# Binder changes against a Curtobacterium BON domain

The target was a BON domain-containing protein from Curtobacterium. All structures and binding outcomes here were computed, not measured.

Target sequence: MHRPLLTAHTVDTVTERWFTSAALDATGLIASLRIDEERIVLSGDTGCHAERTLALEIAEEVAGSGAVRNEITIRPLRVGADDTDGTVTARAAAALDALPGGDAITVTVLDHVATLHGVVPDVATRVASHAAVARTEGVHFVDNRVTVDDRPAL

Starting 65-residue minibinder: MDYDKIVFAFEFPRSEDYSENFEEIFDLFEELADSLPSDGSLTLTQRISKDGKFLYFFIEIEVPR

Here is the predicted structure of the unmutated complex.
Amino acid sequence: MHRPLLTAHTVDTVTERWFTSAALDATGLIASLRIDEERIVLSGDTGCHAERTLALEIAEEVAGSGAVRNEITIRPLRVGADDTDGTVTARAAAALDALPGGDAITVTVLDHVATLHGVVPDVATRVASHAAVARTEGVHFVDNRVTVDDRPAL
Amino acid sequence: MDYDKIVFAFEFPRSEDYSENFEEIFDLFEELADSLPSDGSLTLTQRISKDGKFLYFFIEIEVPR
Repeated sequence: MHRPLLTAHTVDTVTERWFTSAALDATGLIASLRIDEERIVLSGDTGCHAERTLALEIAEEVAGSGAVRNEITIRPLRVGADDTDGTVTARAAAALDALPGGDAITVTVLDHVATLHGVVPDVATRVASHAAVARTEGVHFVDNRVTVDDRPAL
Repeated sequence: MDYDKIVFAFEFPRSEDYSENFEEIFDLFEELADSLPSDGSLTLTQRISKDGKFLYFFIEIEVPR
């Protein structure tokens, strides 16, 4: 196949794409360029198969499918003793309350799917909120609809 | 086979765009890649802190003694 151009910029582009994707908890993900192998290796974990697939697709778009080795794992589901929608919603809301900026985000859990809404000032807040909710007992999937508005205040 | 291993570690706030803050790391990595012996290994790893506020870079070099 053609000579892929794998550089430090390639790794940084993959990681930035992961970080800015609302559909991913990028804090669990790791990208490594191994020069001697001419490979980008993806490692770490995601909360579900859909996130693992998306993380791989992003890396392949940046580096080329022949240049990527996918070693990402999927975290086991966390099943609680009382996983009613109201109880899981309360747990997810408490996780958000513990975060700086979490008060700008609302969460509703329906049938183990957590939907997040809000407007936050930076991508880091969106990522941290996704990670916190994704790791909440009884949450199996996160539908992150938080938007980032980094415009200066008037 | 015995190897010498060197690790460089860098931490940056993630409050800025892809920018010149990283260029010195990228230049170092490319210089190391250019001088890497044929039986050595060189890895650049990037990851994000759990709160999303920092980027970590690790450069790992292994060369035979």

The binder's second strand paired with the target, with Leu42, Leu44 and Gln46 making backbone hydrogen bonds to target Ile35, Leu33 and Ala31, respectively. From the binder's first helix, Phe22 and Phe26 leaned on the target helix around Asp12, while Phe29 covered target Leu33 and Ile35. Binder Arg14, in a loop, formed a salt bridge with target Glu16.

## Trial 1

Phe26Tyr and Phe29Ile altered the helix face against target Ala8, His9, Asp12, Leu33 and Ile35. On the strand, Leu44Tyr replaced a contact with target Ala8, and Gln46Asp a hydrogen-bond partner of target Asp12. Against the starting design, the variant lost heavily on predicted affinity. It had no reliable pose; Asp46 may have repelled target Asp12, or Tyr44 crowded the interface.

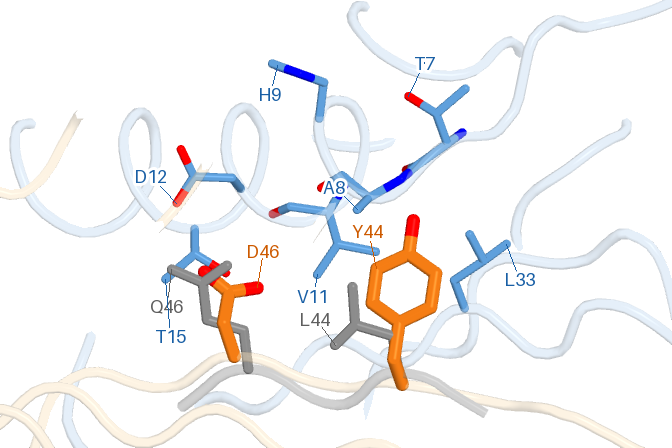
Gln46Asp and Leu44Tyr overlaid on the earlier pose, with old side chains gray, new ones orange and target residues, including Ala8 and Asp12, blue. Throughout, dashed lines are the polar contacts of just the one model drawn; only those that persist from model to model count as bonds in the text.

## Trial 2

Phe29Leu came with Leu42Pro, Arg47Lys and Ile48Val, at strand positions touching target Ile35, Ile30 and the Thr15/Phe19 patch, respectively. The modelled hold became far looser, with no dependable placement. Proline lacks an amide hydrogen and distorts strands, so it plausibly disrupted the pairing.

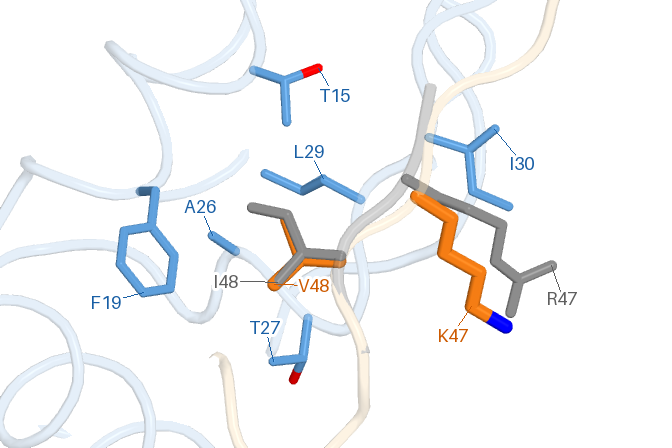
Ile48Val and Arg47Lys near target Thr15, Phe19 and Ile30.

## Trial 3

Phe29Glu replaced the ring over target Leu33 and Ile35, and Lys50Thr altered a loop residue grazing target Thr27. The binder was predicted to bind much worse, and its position was uncertain. Burying a carboxylate against hydrophobic side chains was a likely cost.

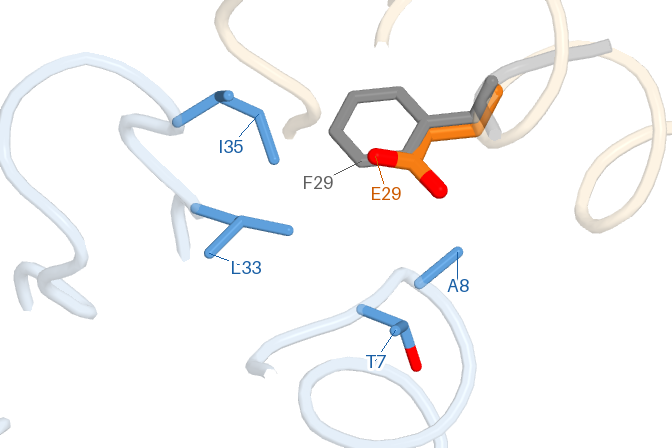
Phe29Glu near target Leu33 and Ile35.

## Trial 4

Phe29Leu shrank the same helix residue, while Asp51Glu lengthened a loop residue brushing target Ala124 and Ala128. Predicted binding fell sharply, leaving no trustworthy pose. Although both changes were chemically conservative, either could have been responsible.

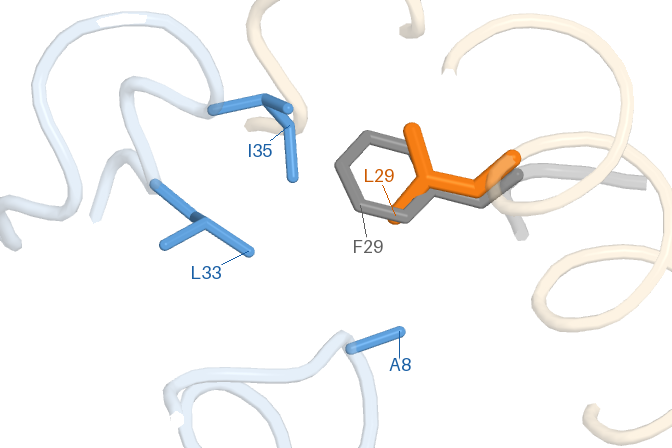
Phe29Leu near target Ala8, Leu33 and Ile35.

## Trial 5

Gly40Ala altered a loop skimming target Asp36, and Gln46Glu charged the side chain hydrogen-bonded to target Asp12. The modelled complex weakened greatly and had no settled arrangement. As in trial 1, an acid facing an acid was the likely problem.

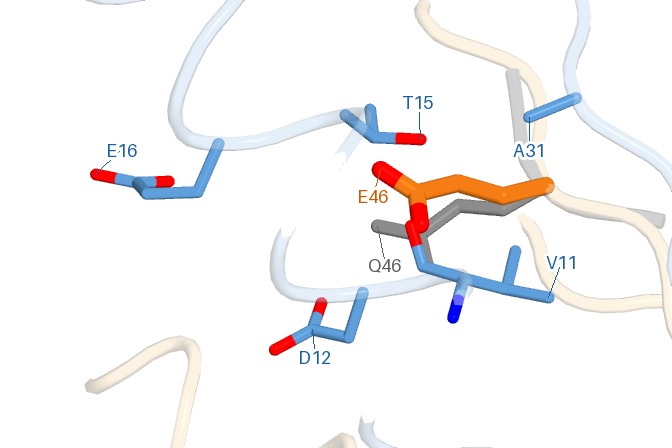
Gln46Glu overlaid on the earlier pose near target Asp12, Thr15 and Glu16.

## Trial 6

Phe26Leu and Gln46Lys changed neighbors of target Asp12; Glu24Arg and Leu55Asn changed residues without steady target contacts. The variant roughly tied the starting design on predicted affinity and was not kept. Lys46 formed salt bridges with target Asp12 and Glu16 and a hydrogen bond with Thr15, while Leu26 no longer reached Asp12. Gains and losses may have cancelled.

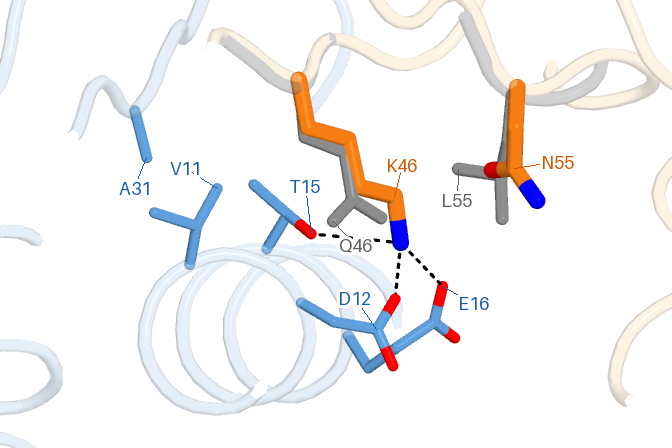
Gln46Lys and Leu55Asn near target Asp12, Thr15 and Glu16.

## Trial 7

Glu23Thr changed a helix residue grazing target His9, and Leu44Asn replaced the strand leucine against target Ala8. The computed hold was far looser, and no clear pose emerged. A polar amide probably suited this hydrophobic seam poorly.

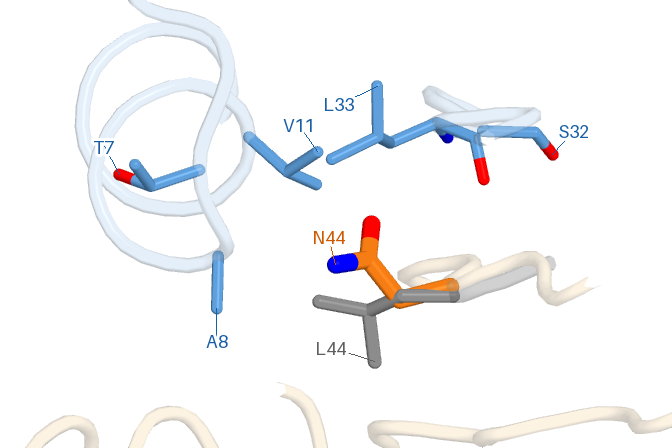
Leu44Asn overlaid on the earlier pose near target Ala8, Val11 and Leu33.

## Trial 8

Thr43Val altered the strand residue against target Arg34, and Leu55Asn a third-strand residue with no steady target contact. The binder was predicted to bind better and became the current lead, carrying both changes forward.

Val43 still lay against target Arg34, Asn55 made no steady contact, and binder Ser41 lost its packing with target Asp36, so the contacts did not explain the gain. Valine's preference for strands may have helped.

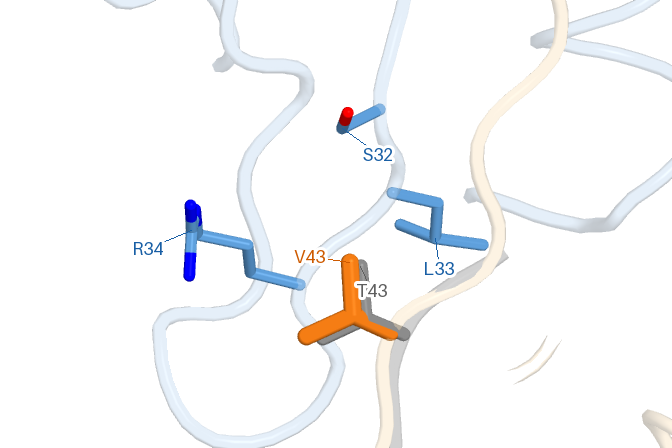
Thr43Val near target Ser32, Leu33 and Arg34.

## Trial 9

Phe22Gly removed a helix ring resting on target Asp12, and Ser49Ala altered a loop residue brushing target Thr27. Predicted binding fell below the current lead's. Ala49 kept its light contact, but Gly22 made none. Lost packing or glycine's tendency to loosen helices could explain the drop.

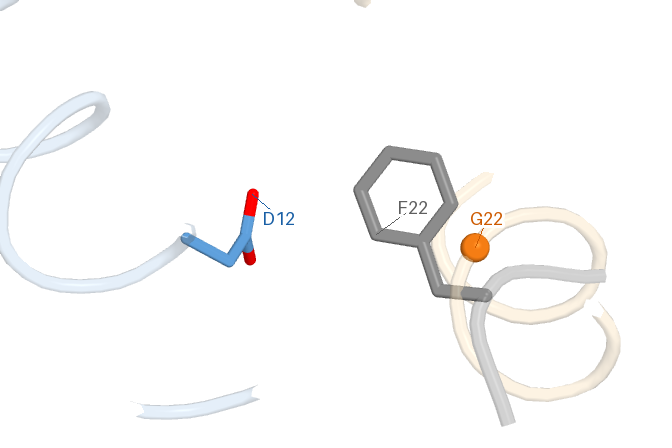
Phe22Gly near target Asp12.

## Trial 10

Phe29Leu and Ala33Arg changed helix residues by target Ile35. Ser49Leu and Asp51Leu changed loop residues grazing target Thr27, Ala124 and Ala128. The predicted complex weakened greatly, with no reliable pose. Reduced helix packing or a distorted loop were both plausible causes.

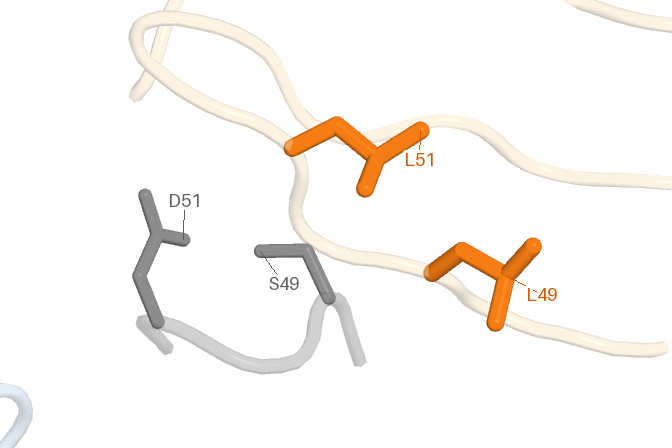
Asp51Leu and Ser49Leu overlaid on the earlier pose, with no target residue close enough to draw.

## Trial 11

Phe26Leu replaced the ring against target Ala8, His9 and Asp12, and Glu30Met a helix residue without steady contact. The variant lost to the current lead on predicted affinity. Leu26 gave up target Asp12, Met30 added no contact, and binder Glu23 lost a hydrogen bond to target His9. Since Leu26 had appeared in a tie, it was not clearly the cause.

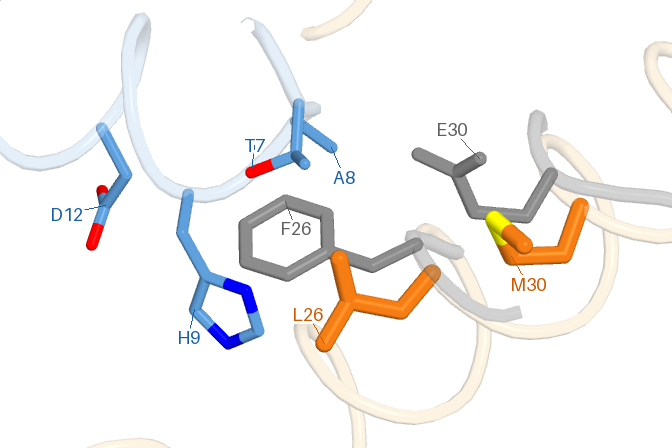
Phe26Leu and Glu30Met near target Ala8, His9 and Asp12.

## Trial 12

Asp17Glu and Lys53Arg in loops, and Ser19Arg in the helix, changed residues lacking steady contacts. Ala33Arg replaced a residue just reaching target Ile35. The predicted hold tightened, and all four changes entered the current lead.

Arg19 formed a salt bridge with target Asp12. Arg33 lay along target Ile35 and hydrogen-bonded to the backbone of target Leu6. Arg53 made a salt bridge with target Asp122, packed against Ala124 and hydrogen-bonded to Thr125; binder Glu17 made no steady contact. Long, positive side chains plausibly suited these acidic surroundings, though no change was isolated.

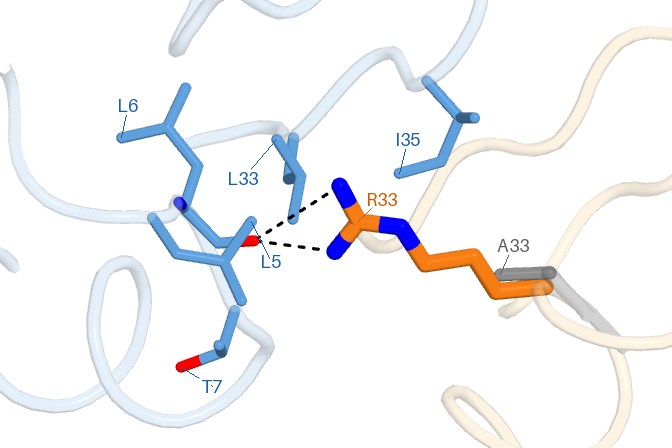
Ala33Arg near target Leu6 and Ile35.

## Trial 13

In the helix, Phe22Thr replaced a ring now only grazing target Asp12, and Ile25Val a residue without steady contact. The binder was expected to bind about as well, so the current lead stayed. Neither new residue engaged the target. With binder Arg19 at target Asp12, the ring may have become dispensable.

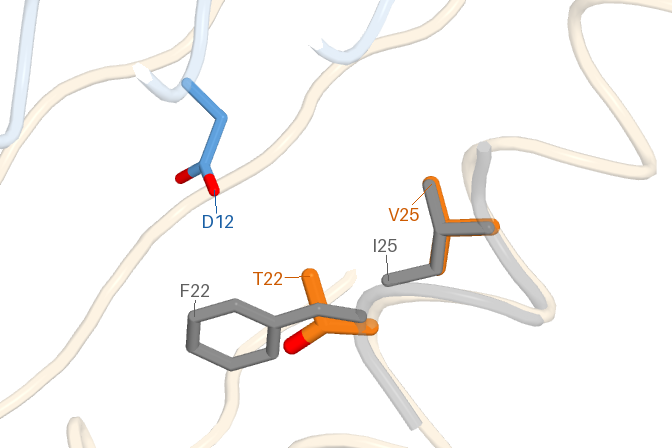
Phe22Thr and Ile25Val with target Asp12.

## Trial 14

Phe29Leu shrank the contact with target Leu33 and Ile35, while Ile48Tyr enlarged the strand residue on target Thr15 and Phe19. Predicted binding fell. Tyr48 kept those contacts and added a hydrogen bond to target Glu16, but Leu29 left its patch for target Ala8. Uncovering that patch was a likely cost, consistent with every Phe29 replacement tried.

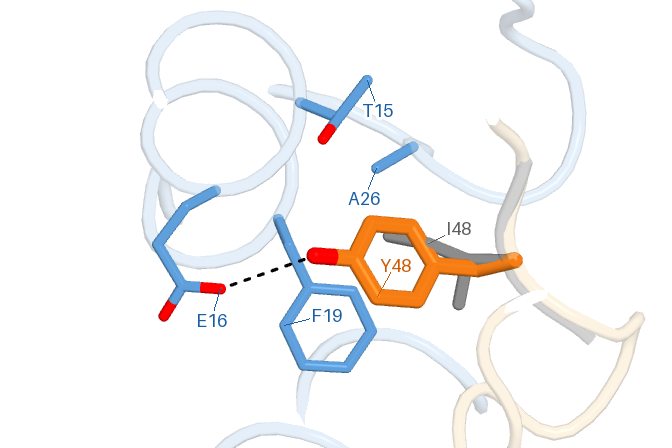
Ile48Tyr near target Thr15, Glu16 and Phe19.

## Trial 15

Arg14Ser removed the partner of target Glu16 and Phe19. Leu42Gly and Leu44Ala cut back strand side chains against target Ile35, Ala8 and Val11, and Asn55His changed a residue without steady contact. The modelled complex weakened severely and could not be placed with confidence. Stripping the strand's hydrophobic packing probably contributed.

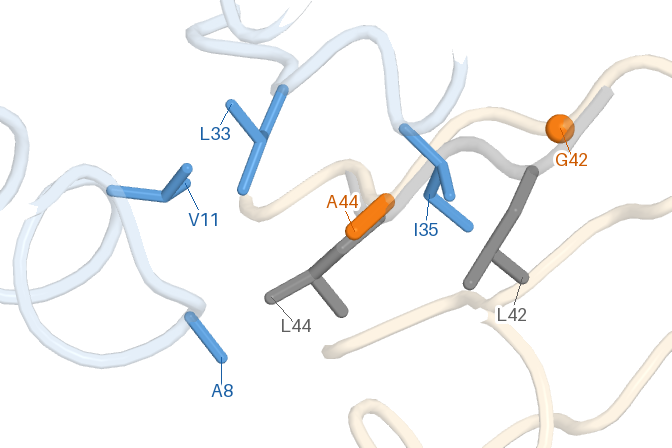
Leu44Ala and Leu42Gly near target Ala8, Val11, Leu33 and Ile35.

## Trial 16

Met1Asn changed the noncontacting terminus, and Phe26Leu again replaced the ring on target Ala8, His9 and Asp12. The variant roughly tied the current lead on predicted affinity and was set aside. Leu26 touched only target His9, suggesting that the ring's wider coverage was not essential.

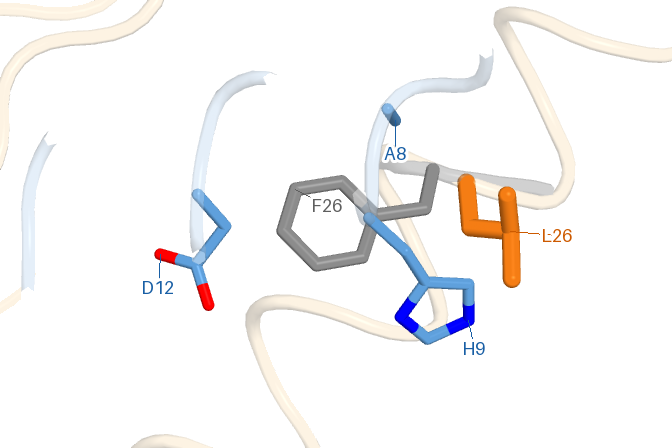
Phe26Leu near target Ala8, His9 and Asp12.

## Trial 17

Glu30Lys reversed the charge of a helix residue now hydrogen-bonded to the backbone of target Ala8. Asp51Pro altered the loop beside target Ala124 and Ala128. The predicted hold was far looser, with no dependable pose. Lysine's side chain cannot accept that hydrogen bond, and losing Asp51 may have reshaped the loop.

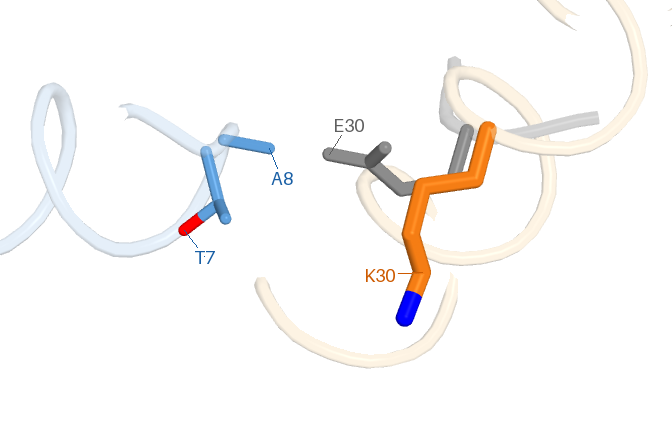
Glu30Lys overlaid on the earlier pose near target Thr7 and Ala8.

## Trial 18

Phe22His changed the ring grazing target Asp12, and Arg33Leu the residue contacting target Leu6 and Ile35. The binder was predicted to bind about the same, and the current lead stood. His22 still brushed target Asp12. Leu33 kept target Ile35 but lost the hydrogen bond to Leu6, which perhaps contributed little.

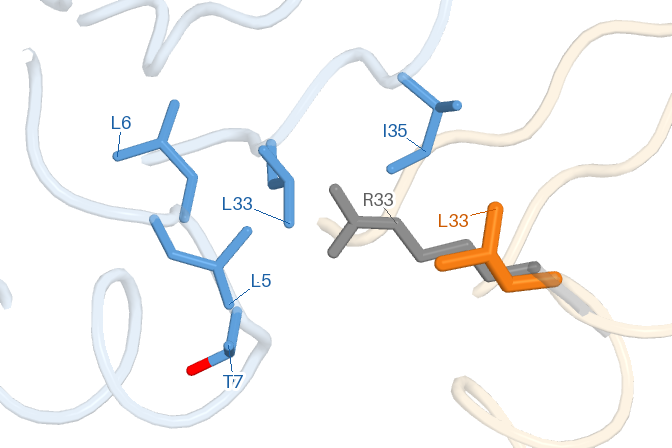
Arg33Leu near target Leu6 and Ile35.

## Trial 19

In the loops, Arg14Tyr replaced the partner of target Glu16 and Phe19, and Gly52Ile a residue skimming target Phe19 and Ala124. Predicted binding stayed about level, and neither change was kept.

Tyr14 met target Ala124, while Ile52 nestled among target Phe19, Thr27, Ala124, Val127 and Ala128. Binder Arg19 gained a salt bridge to target Glu16. However, binder Arg53 lost its contacts, and the binder's own Glu16 approached target Glu16, possibly offsetting the gains.

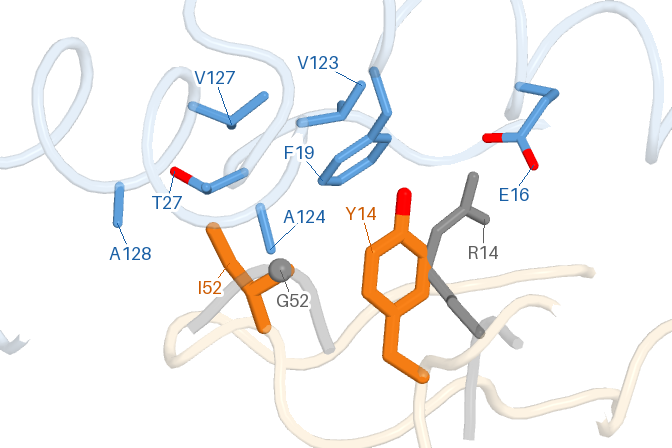
Gly52Ile and Arg14Tyr near target Glu16, Phe19, Ala124 and Val127.

## The final design and the target's preferences

The best design came from trial 12 and carried Asp17Glu, Ser19Arg, Ala33Arg, Thr43Val, Lys53Arg and Leu55Asn. It was predicted to bind far better than the start, with a confidently modelled interface.

Final sequence: MDYDKIVFAFEFPRSEEYRENFEEIFDLFEELRDSLPSDGSLVLTQRISKDGRFNYFFIEIEVPR

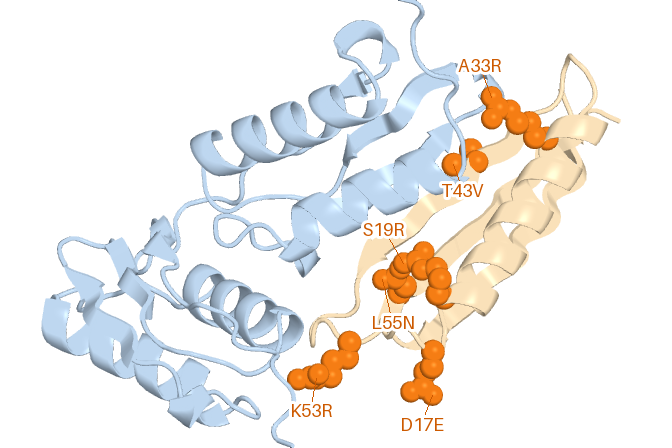
The final complex, with the target pale blue, the binder pale orange and side chains differing from the start as orange spheres.

The predictions favored a binder strand paired with target Ala31 through Ile35, backed by large hydrophobic side chains: Leu42, Leu44 and Phe29. Binder Val43 lay against target Arg34, and binder Ile48 covered target Thr15 and Phe19. Facing target Asp12, Glu16 and Asp122, they favored hydrogen-bond donors or positive charges: glutamine or possibly lysine at binder position 46, and arginines at 14, 19 and 53. Positions 14, 22, 26 and 33 accepted alternatives in some combinations.

The predictions disfavored an acid at binder position 46, proline or glycine at 42, and every tested replacement of Phe29, Glu30, Leu44 or Asp51. Because changes always came in groups, each of these preferences remained an inference.